# A nanobody against the Still life WH1 domain

The site on the WH1 domain of Drosophila melanogaster Still life (isoform SIF type 1) posed a mixed chemical problem. Its strands and loops placed aromatic rings beside acidic side chains, so a binder had to cover hydrophobic surface while accommodating charged groups that are costly to take out of water.

Target sequence: RRDGHLLSSFRLWAEVFHVSASGAGTVKWQQVSEDLVPVNITCIQDSPECIFHITAYNSQVDKILDVRLVQPGTRIGQASECFVYWKDPMTNDTWGLNFTSPIDAKQFRECCSPSFKFS

Starting nanobody (VHH): QVQLVESGGGLVQPGGSLRLSCAASGFTLSEFGMIWVRQAPGKGPEWIAYIRYGKSLLRDDSTKGRFTISRDNAKNTLYLQMTSLKPEDTALYYCARRFSPGGDDSYRGPGTQVTVSS

A model of the two together, with the target as the first chain:
């Protein structure tokens, strides 16, 4: 209970992108947000695996992003200093976030990283 | 060659106004998401205003309704109108073309300095 209720929650602004698993050969990103939207990242579990609930809504309060990112085991890629992406193993869809700065992209990657520690 | 060149910065007293310009060349400005970002000494970059497809978004928690973003497609130029300027608005302001997957890479200009001081 305590682990699932006390972990960090933060909000970063991004444009939201999606690639459907059913797409033919060439990956084609579709922007699902018309503008920058607040993306909420909440750690809902930190043991035995870290689970991050990532959500976003458009201006009409439609949920345009609602995924679980599980660590360890999810590779977070970058297509630019500001653009990160990952594949959802449940759907095989790929989601991408185009942040407003490299600092925000770094914060996302660090906060959603595996909990491995050296030393 | 893709270029963005900002202008219109300078020293202004509190309560003053400035209009920043961002002249674009090498691409059609209206085809991309464009953003104004400011960076004060010792702080990280802060997005201020965003425009795409004729829609705009302002960062209201920072600008408090004092800023407006626009563009002139005929001049291929992006603008940031700033009013009621305060010392905390002092920063390097730059415009940037947003990265687009499947499109061209991002690009930012060198910026124009805005200094709000008595």
């Amino acid at each position: 209970r305590r682990d699932g209720h006390l972990l960090s929650s933060f909000r970063l602004w991004a444009e939201v992108f999606h690639v459907s698993a059913s797409g033919a050969g060439t990956v084609k990103w579709q922007q699902v947000s018309e503008d920058l939207v607040p993306v909420n990242i909440t750690c809902i579990q930190d043991s035995p695996e870290c689970i991050f609930h990532i959500t976003a809504y458009n201006s009409q309060v439609d949920k345009i992003l609602d995924v679980r990112l599980v660590q360890p085991g999810t590779r977070i890629g970058q297509a630019s200093e500001c653009f990160v992406y990952w594949k959802d193993p449940m759907t095989n869809d790929t989601w991408g976030l185009n942040f407003t700065s490299p600092i925000d992209a770094k914060q996302f990657r660090e906060c959603c990283s595996p909990s491995f520690k050296f030393s | 060659q893709v270029q963005l060149v900002e202008s219109g910065g300078g020293l202004v007293q509190p309560g003053g106004s400035l209009r920043l310009s961002c002249a674009a060349s090498g691409f059609t400005l209206s085809e991309f998401g464009m953003i104004w970002v400011r960076q004060a000494p010792g702080k990280g970059p802060e997005w201020i205003a965003y425009i795409r497809y004729g829609k705009s978004l302002l960062r209201d928690d920072s600008t408090k309704g004092r800023f407006t973003i626009s563009r002139d497609n005929a001049k291929n130029t992006l603008y940031l109108q700033m009013t009621s300027l305060k010392p905390e608005d002092t920063a390097l302001y730059y415009c940037a073309r947003r990265f687009s997957p499947g499109g061209d890479d991002s690009y930012r200009g060198p910026g124009t300095q805005v200094t709000v001081s008595s």

All complexes were predicted, and effects on binding were computed from their interfaces rather than measured. Numbering is sequential along each chain and follows no antibody scheme. Each variant was built from the best design so far, the incumbent, and compared with it.

## The CDR3 tip

The binder replacement S100→D improved predicted binding and was carried forward. Neither serine nor aspartate made a lasting contact with the target. Binder L57 gained packing against target D35 elsewhere, but the contacts did not clearly explain the improvement.

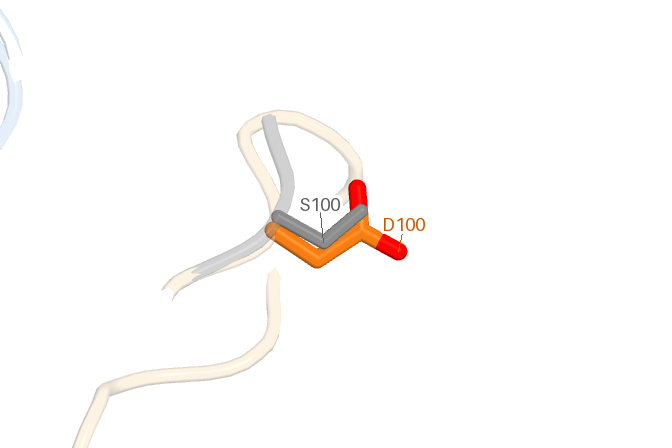
Binder S100→D is shown with the old side chain gray and the new one orange, with no target residue (blue in close-ups) near enough to be drawn. Only one of the repeated predictions is pictured each time, with dashes for its possible hydrogen bonds; a bond that most other predictions lack is treated as absent in the text.

Next door, P101→W scored far below the incumbent. Proline had rested against target F17, W29 and F83, whereas the tryptophan variant could not be placed with confidence. WH1 domains typically cradle proline among aromatic rings, and the indole was probably too large for this cradle.

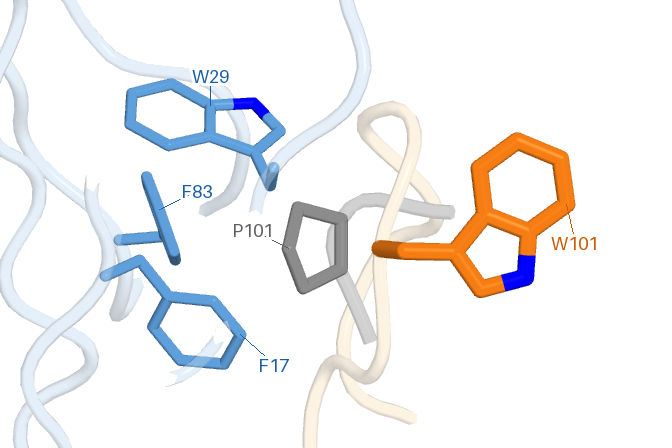
Binder P101→W is shown with target F17, W29 and F83.

## CDR2 and the acidic patch

With R52→S + L57→K, predicted affinity increased slightly, and the pair entered the incumbent. Serine gave up the arginine's salt bridge to target E15 and its hydrogen bond to target Q31. Where leucine had packed against target D35 and L36, lysine formed a salt bridge with D35, hydrogen-bonded to the L36 backbone and lay against target W13. These gains may have outweighed the losses, although this variant did not separate the two replacements.

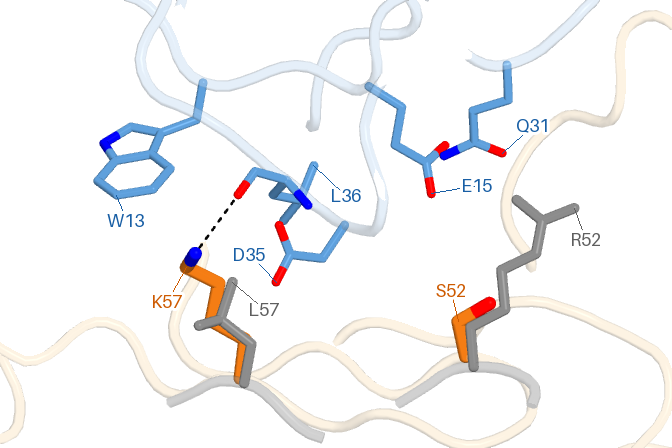
Binder R52→S + L57→K is shown with target W13, E15, Q31, D35 and L36.

Predicted binding was greatly reduced by Y50→V. Tyrosine had hydrogen-bonded to target E15 and packed against E15, D35 and L36, while valine met target T100 in a shifted pose. Binder S52 gained hydrogen bonds to E15 and D35, but binder I35 lost target T100, and binder P45 lost target S101 and I103. The tyrosine's ring and hydroxyl thus seemed to help orient the whole nanobody.

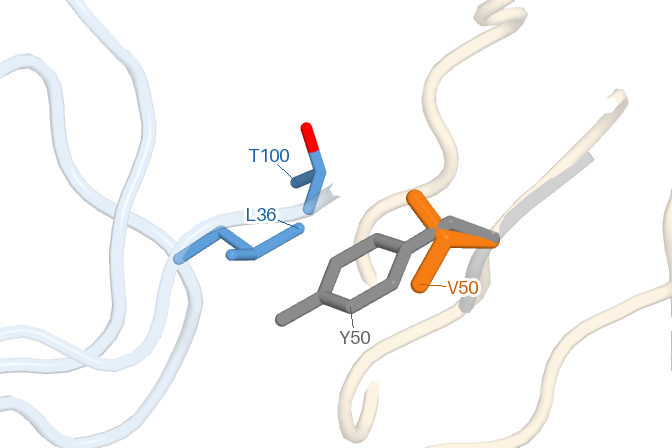
Binder Y50→V is shown with target L36 and T100, with the old binder laid onto the new pose.

## CDR3 against the target strands

The R98→V variant had much lower predicted affinity. Arginine had formed a salt bridge with target E15 and hydrogen bonds to the backbone of target N98 and F99. Valine only grazed E15 and N98, and presumably lacked both the reach and the polar groups to link these strand positions.

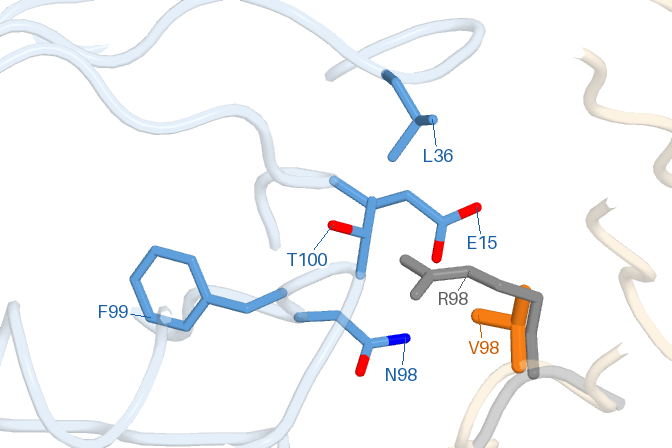
Binder R98→V is shown with target E15, L36, N98, F99 and T100.

Together, the binder replacements R98→Y + F99→N scored far below the incumbent. They removed both that arginine and a phenylalanine that had packed against target A79, S80, F83 and N98, with a backbone hydrogen bond to N98. No reliable pose emerged, and the loss could not be assigned to either replacement from this variant alone.

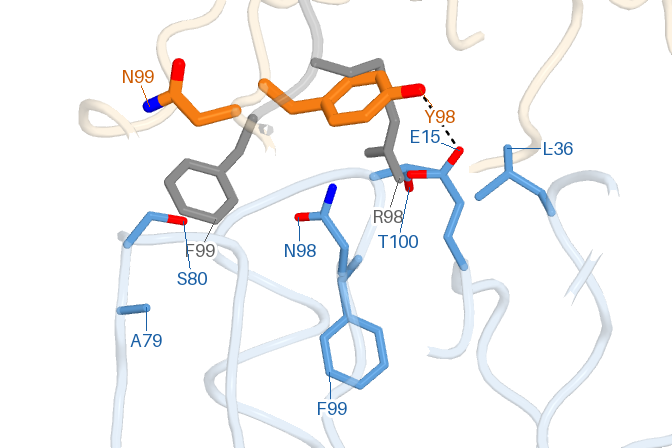
Binder R98→Y + F99→N is shown with target E15, L36, A79, S80, N98, F99 and T100.

## The CDR2 rim and the CDR3 base

In CDR2, K55→V was predicted to boost binding slightly and was kept. Lysine had packed against target E34 and formed a salt bridge with it, whereas valine merely brushed E34 and D35. Binder K57 gained packing against D35. An exposed salt bridge often yields little net energy, which may explain why this one was dispensable.

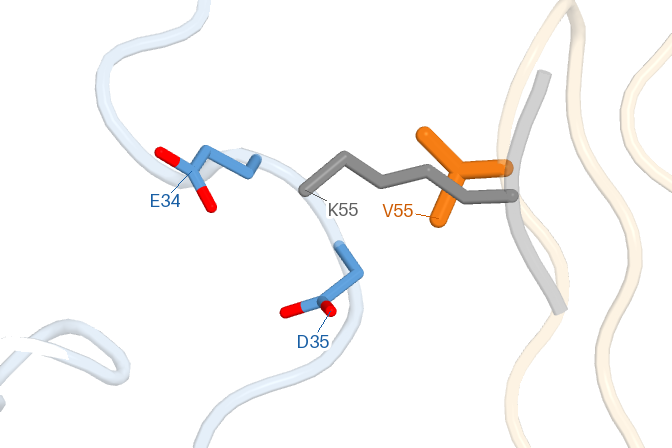
Binder K55→V is shown with target E34 and D35.

Predicted affinity decreased sharply with V55→K + F99→M. The restored lysine hydrogen-bonded to the backbone of target E34. Methionine kept the backbone hydrogen bond to target N98 but lost the ring's packing, and binder Y50 and R98 lost packing as well. Target R11 formed a salt bridge with binder D61 but also came near the like charge of binder R59. The missing ring was the likelier cause, since exchanging lysine and valine at position 55 had mattered only slightly before.

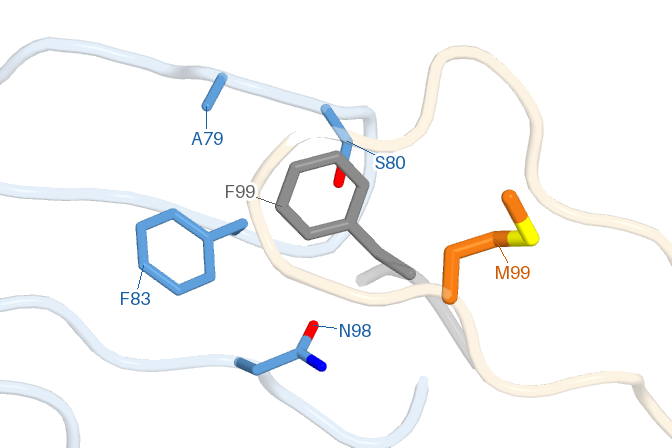
Binder F99→M is shown with target A79, S80, F83 and N98.

The reversion S52→R left predicted binding essentially unchanged, so serine stayed. Serine had scarcely reached target E15, and arginine regained the hydrogen bond to target Q31 without its earlier E15 salt bridge. That hydrogen bond apparently added little.

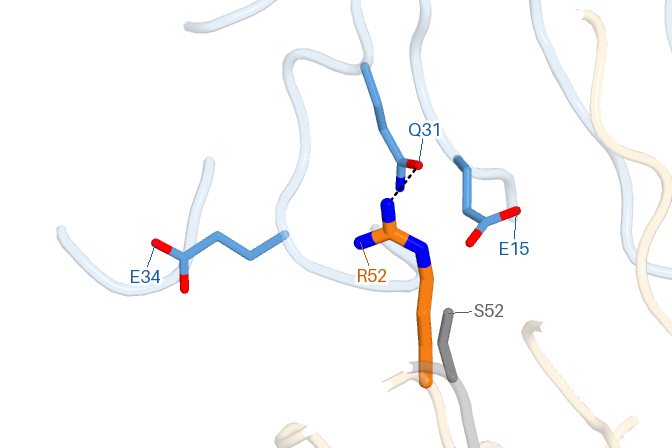
Binder S52→R is shown with target E15, Q31 and E34.

On its own, binder F99→M greatly reduced predicted binding. The backbone hydrogen bond to target N98 again survived, while packing against target A79, S80, F83 and N98 disappeared. Binder D105 hydrogen-bonded to the backbone of target E81, at the price of bringing like charges together. This replacement sufficed for a large loss, suggesting that a flexible thioether could not stand in for a flat ring.

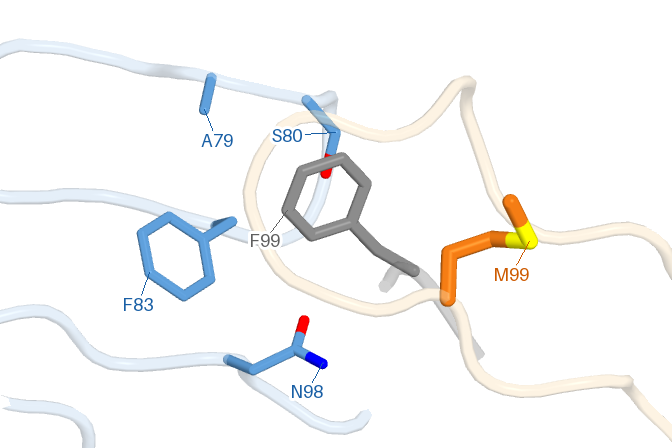
Binder F99→M is shown with target A79, S80, F83 and N98.

The single replacement R98→Y scored far below the incumbent. No trustworthy pose was obtained, so the tyrosine's contacts could not be interpreted. A neutral phenol was unlikely to reproduce arginine's pairing with target E15 and its bonds to the target backbone, even with binder F99 still present.

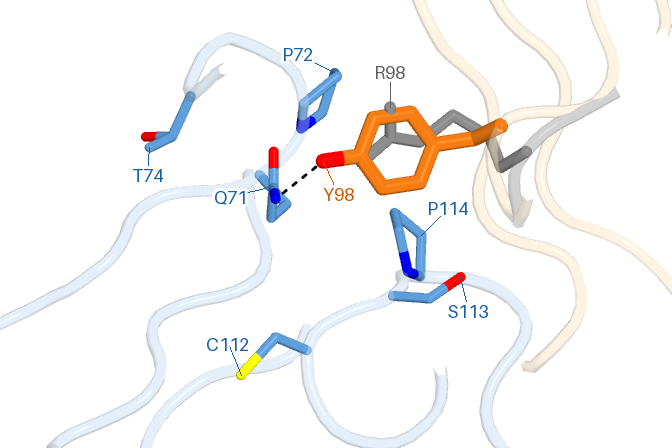
Binder R98→Y is shown with target Q71, P72, T74, C112, S113 and P114, with the old binder laid onto the new pose.

With binder F99→L, predicted affinity was much lower. Leucine made only glancing contact with target N98 and did not take over the packing on target A79, S80 and F83. New contacts from binder D105 to target S80 and E81 did not compensate. As with methionine, hydrophobicity without the aromatic shape appeared insufficient.

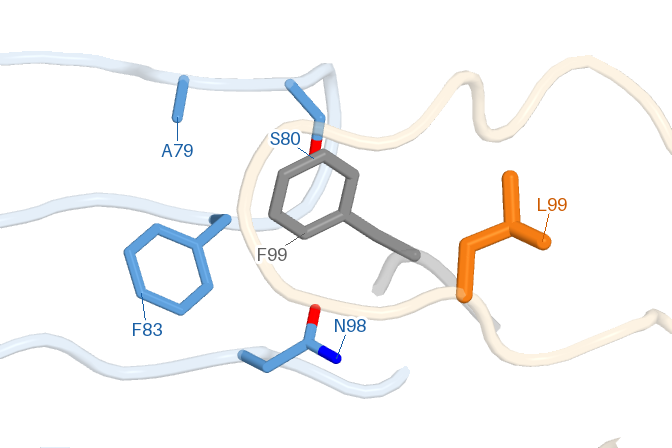
Binder F99→L is shown with target A79, S80, F83 and N98.

## The contacts at target D35 and E15

Reverting CDR2 with K57→L was predicted to diminish binding greatly. Lysine had packed against target D35, formed a salt bridge with it and hydrogen-bonded to the backbone of target L36. Leucine offered only packing on L36, which pointed to the value of the amino group. The loss exceeded the slight gain seen when lysine arrived together with S52, so its importance may have depended on the neighboring binder residues.

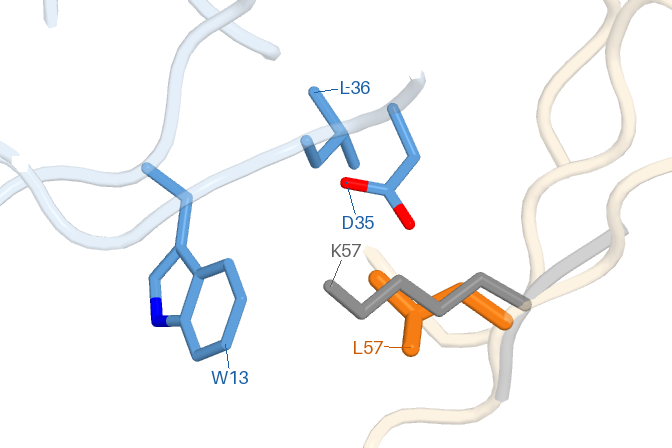
Binder K57→L is shown with target W13, D35 and L36.

In CDR3, R98→Q caused a large decrease in predicted affinity. Glutamine still hydrogen-bonded to target E15 and the N98 backbone and packed against both residues, but it lacked the salt bridge and the bond to the backbone of target F99. Framework contacts also rearranged, with binder P45 moving from target S101 and I103 to P102. Neutral hydrogen bonding seemed a poor substitute for arginine's charge and reach.

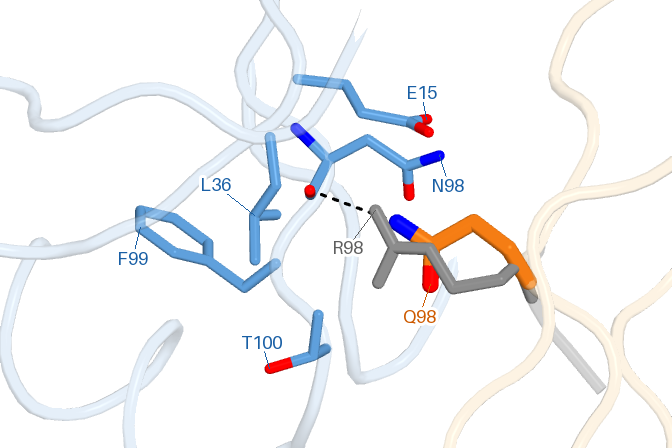
Binder R98→Q is shown with target E15, L36, N98, F99 and T100.

## CDR2 beside target W13 and E34

The R59→F variant scored far below the incumbent. Arginine had only skimmed target W13, yet with phenylalanine the complex could not be modelled confidently. So faint an original contact did not explain the size of the loss.

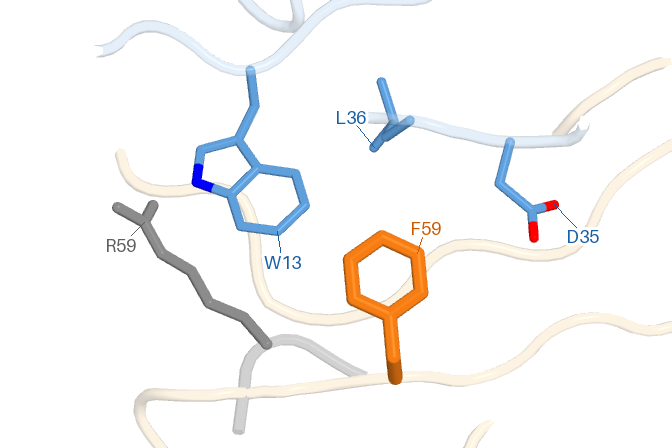
Binder R59→F is shown with target W13, D35 and L36, with the old binder laid onto the new pose.

For R59→W, predicted binding was also greatly reduced. The pose was uncertain, giving no evidence that aromatic stacking had replaced arginine's light contact with target W13. The position may have needed a flexible, polar side chain, but only aromatic alternatives were tried.

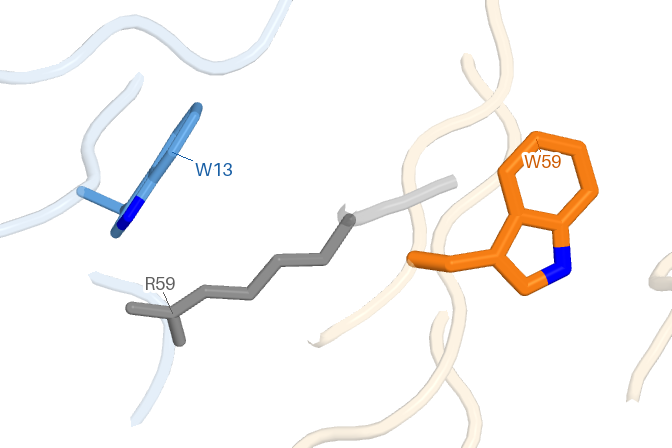
Binder R59→W is shown with target W13.

With V55→G, predicted affinity decreased steeply. Valine had lightly touched target E34 and D35, and glycine held no stable contact. Binder Y50 and S52 gained hydrogen bonds to E34, while binder K57 lost its packing and salt bridge with D35. Glycine's backbone freedom may have let CDR2 rearrange, since both lysine and valine at position 55 had been compatible with that bridge.

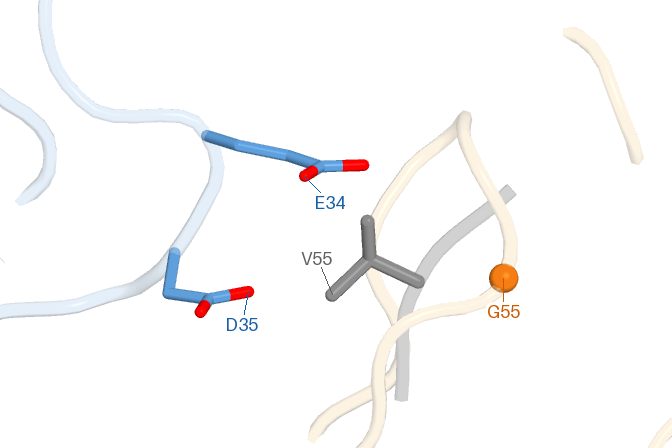
Binder V55→G is shown with target E34 and D35.

## The whole interface

The best design carried S100→D + R52→S + L57→K + K55→V. It scored far above the starting nanobody, and its interface was predicted with moderate confidence.

Final sequence: QVQLVESGGGLVQPGGSLRLSCAASGFTLSEFGMIWVRQAPGKGPEWIAYISYGVSKLRDDSTKGRFTISRDNAKNTLYLQMTSLKPEDTALYYCARRFDPGGDDSYRGPGTQVTVSS

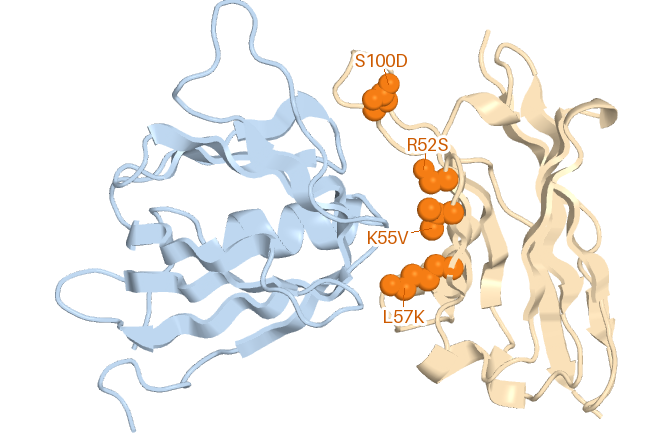
The final complex is shown with the target pale blue, the binder pale orange and the side chains that differ from the start as orange spheres.

In the binder's CDR3, the predictions favored arginine at 98 to join target E15 to the strand backbone, phenylalanine at 99 to cover target A79, S80, F83 and N98, and a compact proline at 101 against target F17, W29 and F83. In CDR2, they favored tyrosine at 50 against target E15, D35 and L36, and lysine at 57 to pair with D35. Binder I35, P45 and W47 supplied further packing but were never varied.

At the binder's margins, the predictions preferred aspartate at 100 and, slightly, valine at 55, retained arginine at 59, and accepted serine or arginine at 52. They argued against neutral residues at 98, nonaromatic ones at 99, valine at 50, leucine at 57, tryptophan at 101, aromatic rings at 59 and glycine at 55.